Biochemist: The target is Coil containing protein, with this sequence: MNALQIAANPTFQAIAIQEALETLSSDTGIAVTALIEQFPRNLKLQTRVAEMVAKAAEVMAESLNK

The starting binder is this nanobody, numbered sequentially along its chain: EVQLVESGGGLVQPGGSLTLSCAASGSSISTSSVAWYRQAPGKKRELVAGITALGETPYMDSVKGRFTISRDNAKNSVYLQMNSLRAEDTAVYYCAAFFLVGGGFWLYWGQGTLVTVSS

In silico complex, binder last:
Amino acid sequence: MNALQIAANPTFQAIAIQEALETLSSDTGIAVTALIEQFPRNLKLQTRVAEMVAKAAEVMAESLNK
Amino acid sequence: EVQLVESGGGLVQPGGSLTLSCAASGSSISTSSVAWYRQAPGKKRELVAGITALGETPYMDSVKGRFTISRDNAKNSVYLQMNSLRAEDTAVYYCAAFFLVGGGFWLYWGQGTLVTVSS
């Protein structure tokens, strides 16, 4: 299973997006609930989260193929 | 370092139930996303279900309505309640914890617990 297939799985996305938002909350001091509210309209946030989800999928693919 | 230990696997008849536990030590998993994966003989490890820090519980279609994931932060543990078990649920079940720390992504696995569903 490759990283693109993992990243496309909606169940994986739900897990990875939430982990990404929790991390951004910790890094920025913005409450995770506020980030969730902003997410649909904040393109910079969407882009950053997408990058983090793609990275998570790469790490998961490496783990599953070992 | 986080250590994860699964327990609760065993032999059960079709239609039966089991509860799996994933106990964490070394760090809290209360704010982490945790997922259950399973690996059947001769197959690749596959995602089953997850639980997020805010309590969302996404499931793969193959287990929806039969499996329930939950978290007990006081025990630093995550559980998978498996009902209406079928032969195709036979697998080693693993929990995985997800961390993003210091700009890196870290993934921790437990050792696995075997679930056998057979007559």

All structures and outcomes here are computed predictions, not measurements.

Estimate whether the binder edit T52N improves, impairs or maintains binding.

Structural biologist: It likely impairs predicted binding. Thr52, in the binder's CDR2, rests against target Gln18, and with asparagine the complex cannot be modelled reliably. Threonine's compact, branched shape may suit this spot, so it stays.

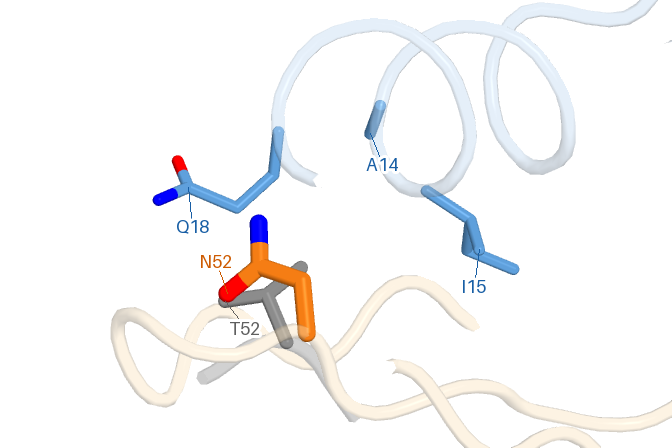
T52N is overlaid on the earlier pose, with the old side chain gray, the new one orange and target Ala14, Ile15 and Gln18 blue. Each close-up shows one of several predicted models, with close polar atoms joined by dashes; a bond that most other predictions lack is treated as absent in the text.

Biochemist: With L100S, does the binder become less sticky toward the target?

Structural biologist: No, it is predicted to become stickier. Leu100 in CDR3 touches target Thr23; serine keeps that contact and adds a hydrogen bond to it, while binder Phe98 gains contact with target Phe12. A small hydroxyl-bearing residue seems a better match for this polar neighbour. This becomes the best design so far.

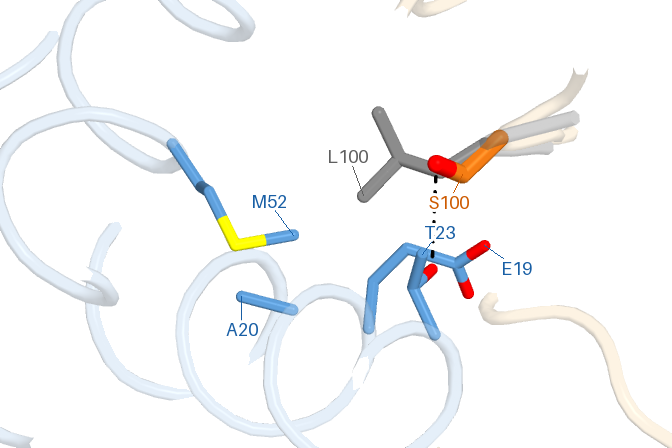
L100S is shown with target Glu19, Ala20, Thr23 and Met52.

Biochemist: If we add P58N, do we lose affinity?

Structural biologist: Yes, predicted affinity falls sharply. Pro58 in CDR2 lies against target Thr11, Ala14 and Ile15, and the variant has no dependable placement. In this sequence, losing the ring's rigidity or nonpolar surface may be costly. We continue with L100S alone.

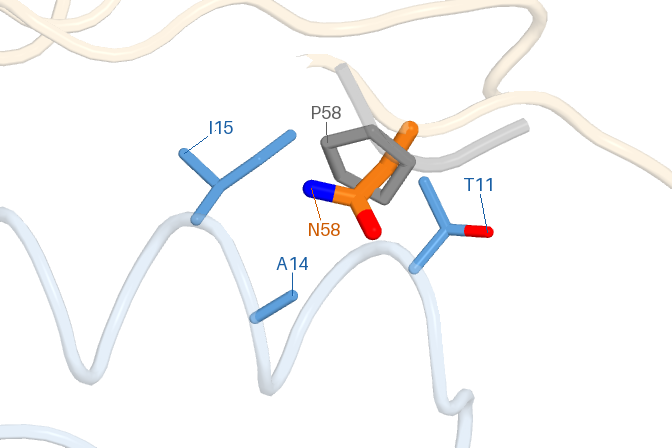
P58N is shown with target Thr11, Ala14 and Ile15.

Biochemist: Should L54D/S100M go into the affinity-maturation round?

Structural biologist: No; it seems to undermine modelled binding severely, leaving the pose uncertain. Leu54 in CDR2 contacts target Gln18 and Val32, a nonpolar residue that aspartate may suit poorly. Methionine also removes the hydroxyl of binder Ser100 beside target Thr23. Either edit could be responsible.

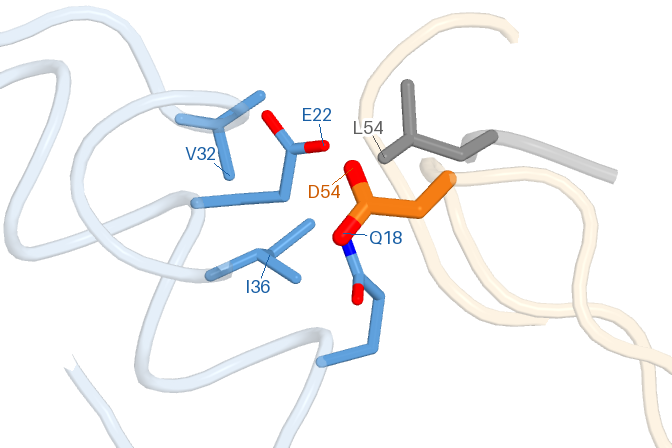
L54D is overlaid on the earlier pose near target Gln18, Glu22, Val32 and Ile36.

Biochemist: What is your estimate for S32A: better, worse or unchanged binding?

Structural biologist: Worse, by prediction. Ser32 in CDR1 only grazes target Glu19, and alanine has no consistent partner. Binder Ala53 also loses contact with target Glu22, as does binder Met60 with target Asn9, so the effect may be indirect. The edit is dropped.

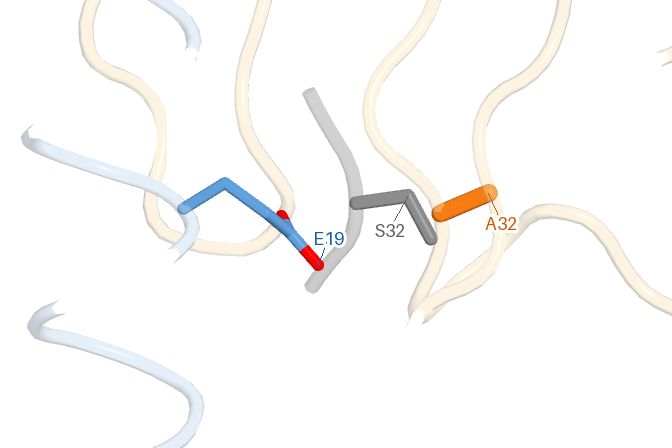
S32A is shown with target Glu19.

Biochemist: Does F105N/L107F make the binder less sticky?

Structural biologist: Yes, far less sticky in the prediction. In CDR3, Phe105 covers target Met52 and Ala56, while Leu107 meets target Met60. The variant finds no convincing pose. Added polarity at one position or bulk at the other could disturb this hydrophobic patch, but their effects cannot be separated.

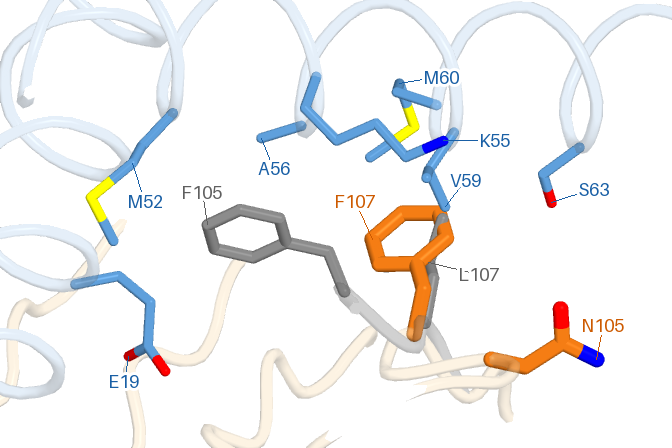
F105N/L107F is overlaid on the earlier pose near target Met52, Ala56, Val59 and Met60.

Biochemist: Would L54T/L107W cost us affinity?

Structural biologist: Yes, computed affinity drops steeply, and no trustworthy complex emerges. Threonine may not reach target Gln18 and Val32 as Leu54 does, and tryptophan may crowd the spot where Leu107 meets target Met60. Neither edit is tested alone, and both leucines stay.

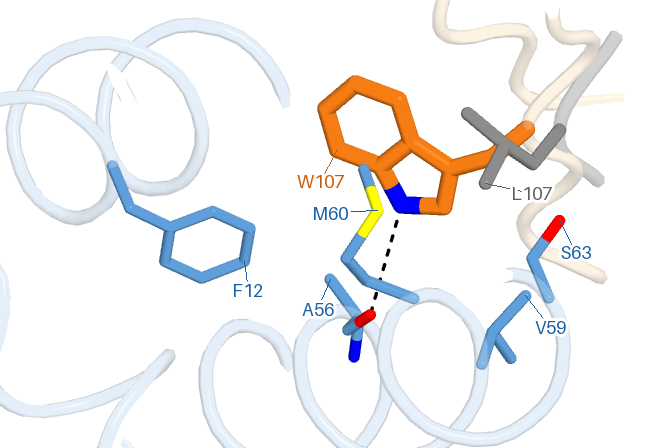
L107W is shown with target Phe12, Ala56, Val59, Met60 and Ser63.

Biochemist: Does F98I/F105H belong in the maturation round?

Structural biologist: No; it is expected to weaken binding greatly. Phe98 in CDR3 spans target Phe12, Ile15, Glu19 and Met60, and Phe105 lies over target Met52 and Ala56. The variant cannot be placed with confidence, perhaps because isoleucine offers less surface, histidine is more polar, or both.

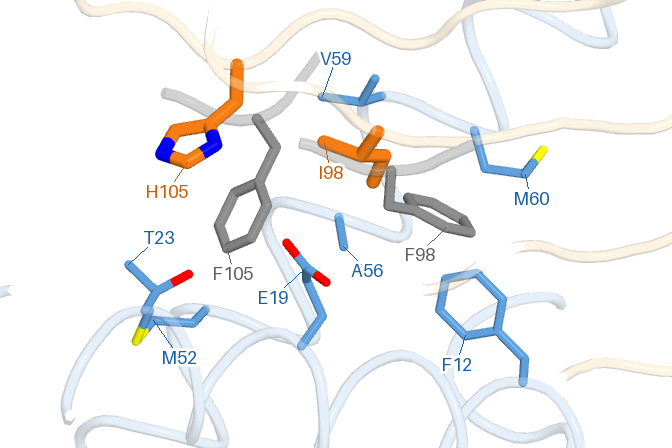
F98I/F105H is overlaid on the earlier pose near target Phe12, Glu19, Met52, Ala56 and Met60.

Biochemist: Estimate whether F99R improves, impairs or maintains binding.

Structural biologist: It likely improves predicted binding. At this CDR3 position, both residues only brush target Glu19, so the contacts do not explain the gain. Arginine may complement the acidic target surface nearby. The best design so far now carries F99R/L100S.

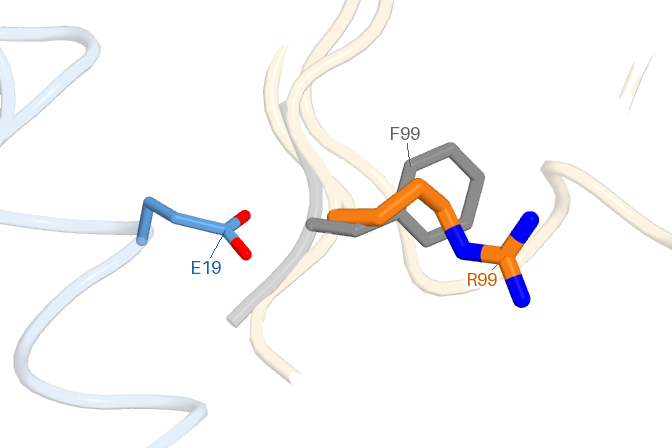
F99R is shown with target Glu19.

Biochemist: With T31S, is the binder less sticky?

Structural biologist: No, it is modelled as about equally sticky. Thr31 in CDR1 skims target Glu19, and serine skims both Glu19 and Glu22. The lost methyl group seems to matter little at this edge. We keep threonine.

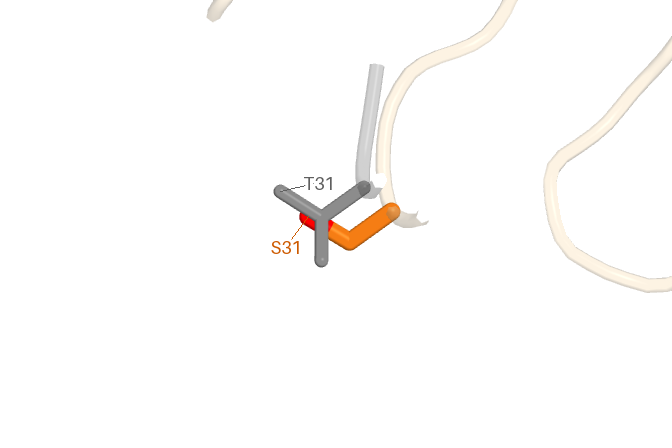
The binder's T31S edit is shown close up.

Biochemist: If we make P58N on the best design so far, do we lose affinity?

Structural biologist: No, this time predicted affinity rises greatly. Asn58 keeps proline's contacts with target Ala14 and Ile15 but gives up Thr11. Binder Thr52 now touches and hydrogen-bonds to target Glu22, and binder Lys44 reaches target Met1. Meanwhile, binder Ser33 loses its backbone hydrogen bond to target Glu19, and binder Leu54 and Met60 part from target Gln18 and Asn9, respectively.

Removing proline may let CDR2 settle differently. Only F99R distinguishes this from the earlier P58N variant, so the effect appears to depend on the surrounding sequence. P58N is carried forward.

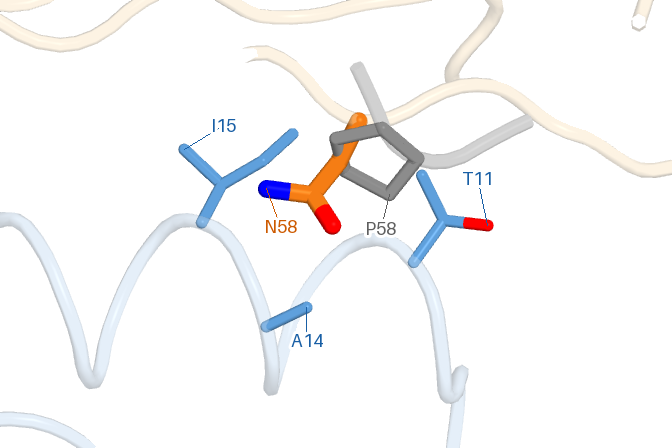
P58N is shown with target Thr11, Ala14 and Ile15.

Biochemist: Should L54R go into the maturation round?

Structural biologist: It is optional; predicted binding seems unaffected. Like leucine, arginine contacts target Glu22 and Val32 and makes a backbone hydrogen bond to Glu22. Its long aliphatic stem may stand in for leucine. Binder Met60 gains contact with target Asn9 and Thr11 without evident benefit, and Leu54 stays.

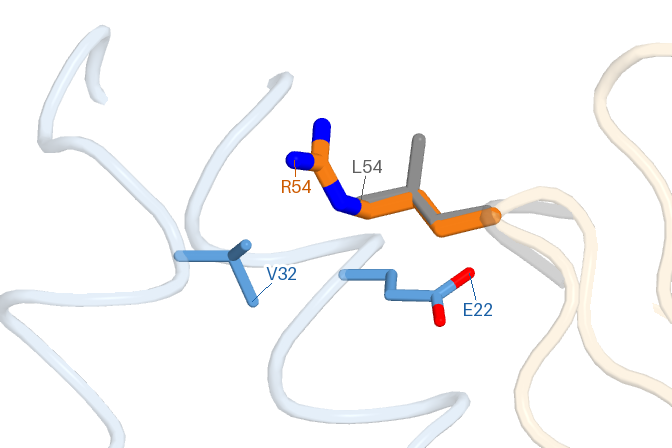
L54R is shown with target Glu22 and Val32.

Biochemist: Would you expect R99K to improve, impair or maintain binding?

Structural biologist: I expect it to maintain binding. Arg99 lightly touches target Glu19, Thr23 and Ser26, whereas lysine grazes only Glu19. That fits a role for positive charge more than for a particular contact. Arginine is retained.

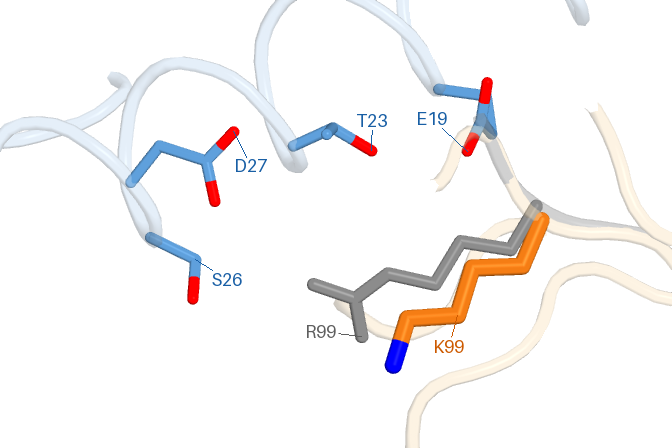
R99K is shown with target Glu19, Thr23, Ser26 and Asp27.

Biochemist: Is the F105V variant less sticky toward the target?

Structural biologist: No, its predicted stickiness is about the same. Phe105 now sits against target Ala56 and Val59. Valine keeps both and adds Lys55, while binder Ser33 gains contact with target Glu19. A smaller hydrophobic side chain seems sufficient, though Phe105 remains in the design.

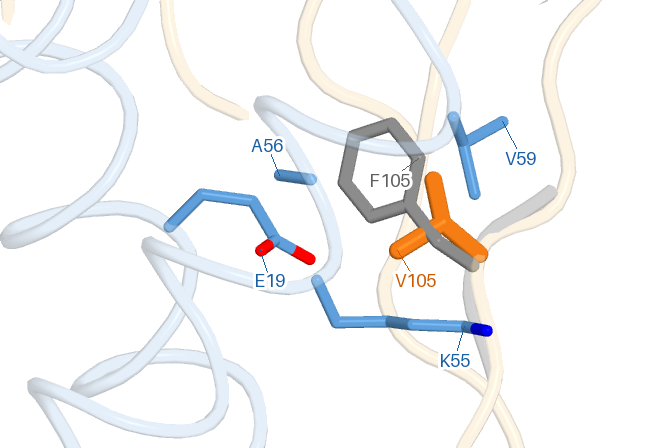
F105V is shown with target Glu19, Lys55, Ala56 and Val59.

Biochemist: If we make T52K, do we lose affinity?

Structural biologist: Yes, the predicted loss is large. Thr52 nestles against target Gln18 and Glu22 and hydrogen-bonds to the latter; lysine yields no reliable pose. Although its charge complements glutamate, it may be too long for the space. Threonine stays.

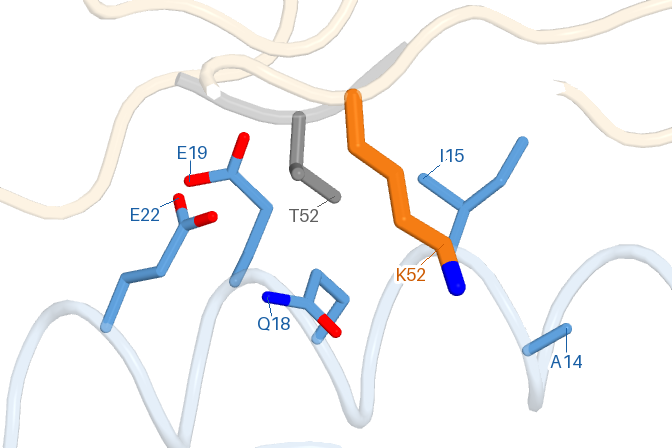
T52K is shown with target Ala14, Ile15, Gln18, Glu19 and Glu22.

Biochemist: Should we take T52Y into the maturation round?

Structural biologist: No; it seems to undermine computed binding badly. The binder's placement is again unresolved. Tyrosine has a hydroxyl, but its large ring probably cannot reproduce threonine's fit against target Gln18 and Glu22. Every replacement tried here is larger than threonine, which suggests limited room.

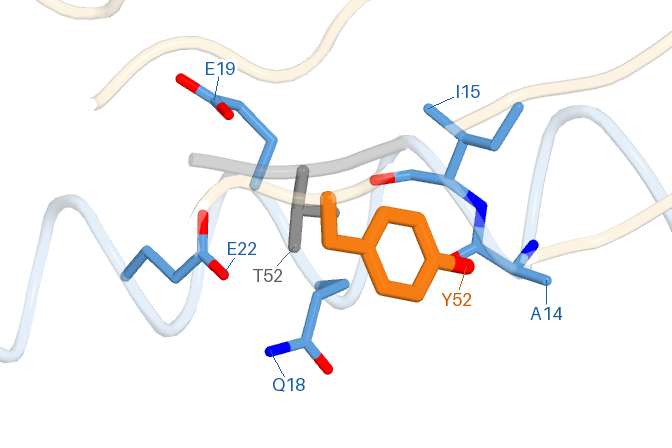
T52Y is shown with target Ala14, Ile15, Gln18, Glu19 and Glu22.

Biochemist: Estimate whether S32Y/E56V improves, impairs or maintains binding.

Structural biologist: It likely improves modelled binding. Neither serine nor tyrosine at binder position 32 holds a lasting target contact, and Val56 in CDR2 touches target Gln18 as glutamate does. Binder Met60 gains contact with target Asn9 and Thr11. Removing a negative charge near target Glu22 could help, or tyrosine could support CDR1, but neither edit can be credited alone. Both are carried forward.

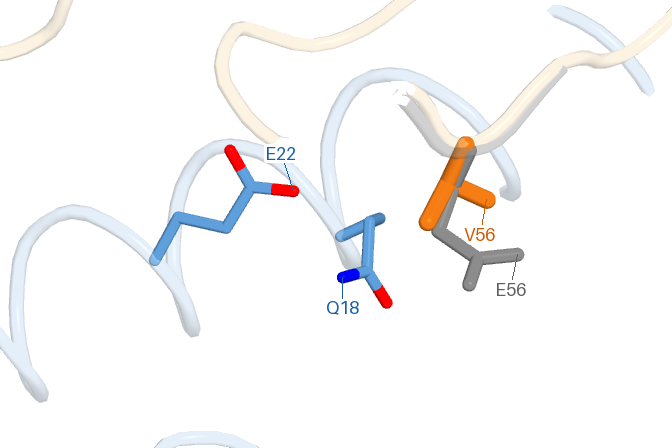
E56V is shown with target Gln18 and Glu22.

Biochemist: With S33Y, does the binder become less sticky?

Structural biologist: Yes, it is predicted to be much less sticky. Ser33 in CDR1 just reaches target Glu19, while tyrosine presses against Ile15 and Glu19. Binder Phe105 and Leu107 gain contact with target Lys55 and Ser63, respectively. However, binder Leu47 loses target Ile15, and binder Met60 loses target Asn9 and Thr11. The ring may wedge the framework away from the target, so new contacts need not mean a better fit. Serine stays.

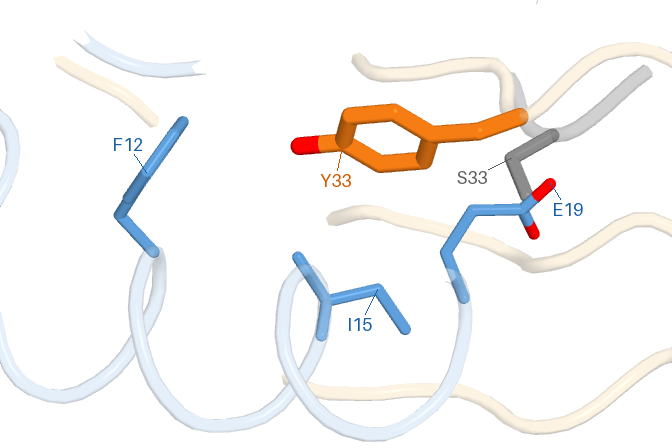
S33Y is shown with target Phe12, Ile15 and Glu19.

Biochemist: Which design is best overall?

Structural biologist: The S32Y/E56V/P58N/F99R/L100S variant, which has a confidently modelled interface and far better predicted binding than the start. Its sequence is: EVQLVESGGGLVQPGGSLTLSCAASGSSISTYSVAWYRQAPGKKRELVAGITALGVTNYMDSVKGRFTISRDNAKNSVYLQMNSLRAEDTAVYYCAAFRSVGGGFWLYWGQGTLVTVSS

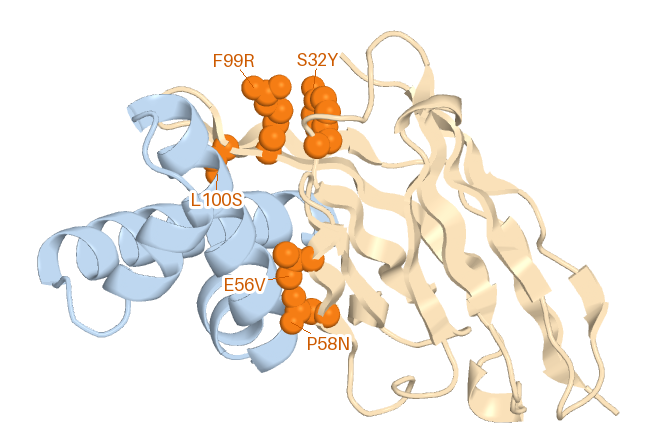
The final complex shows the target in pale blue and the binder in pale orange, with side chains that differ from the start as orange spheres.

Biochemist: What does this target want from a binder?

Structural biologist: The predictions favor hydrophobic side chains over the nonpolar faces of its helices. Binder Leu47 covers target Thr11, Phe12 and Ile15, and binder Phe98 meets target Ile15 and Glu19. Binder Phe105 and Leu107 lie along target Ala56, Val59 and Met60, with valine also tolerated at 105. Framework Tyr37, Arg45 and Trp109 together cover target Met60 and Leu64, though no edit tests them.

Along the target's polar stretch, they favor small hydrogen-bonding residues: binder Thr52 at target Glu22, and binder Ser100 at target Glu19 and Thr23. Backbone hydrogen bonds also link binder Ala53 and Leu54 to target Glu22, and binder Tyr59 to target Thr11. Elsewhere in the binder, they favor a positive charge at 99, leucine or arginine at 54, Tyr32 with Val56, and Asn58 once Arg99 is present.

They argue against larger residues at binder position 52, tyrosine at 33 and alanine at 32. With less certainty, because the edits come in pairs, they also argue against short polar residues at 54, isoleucine at 98, methionine at 100, polar residues at 105 and aromatic rings at 107.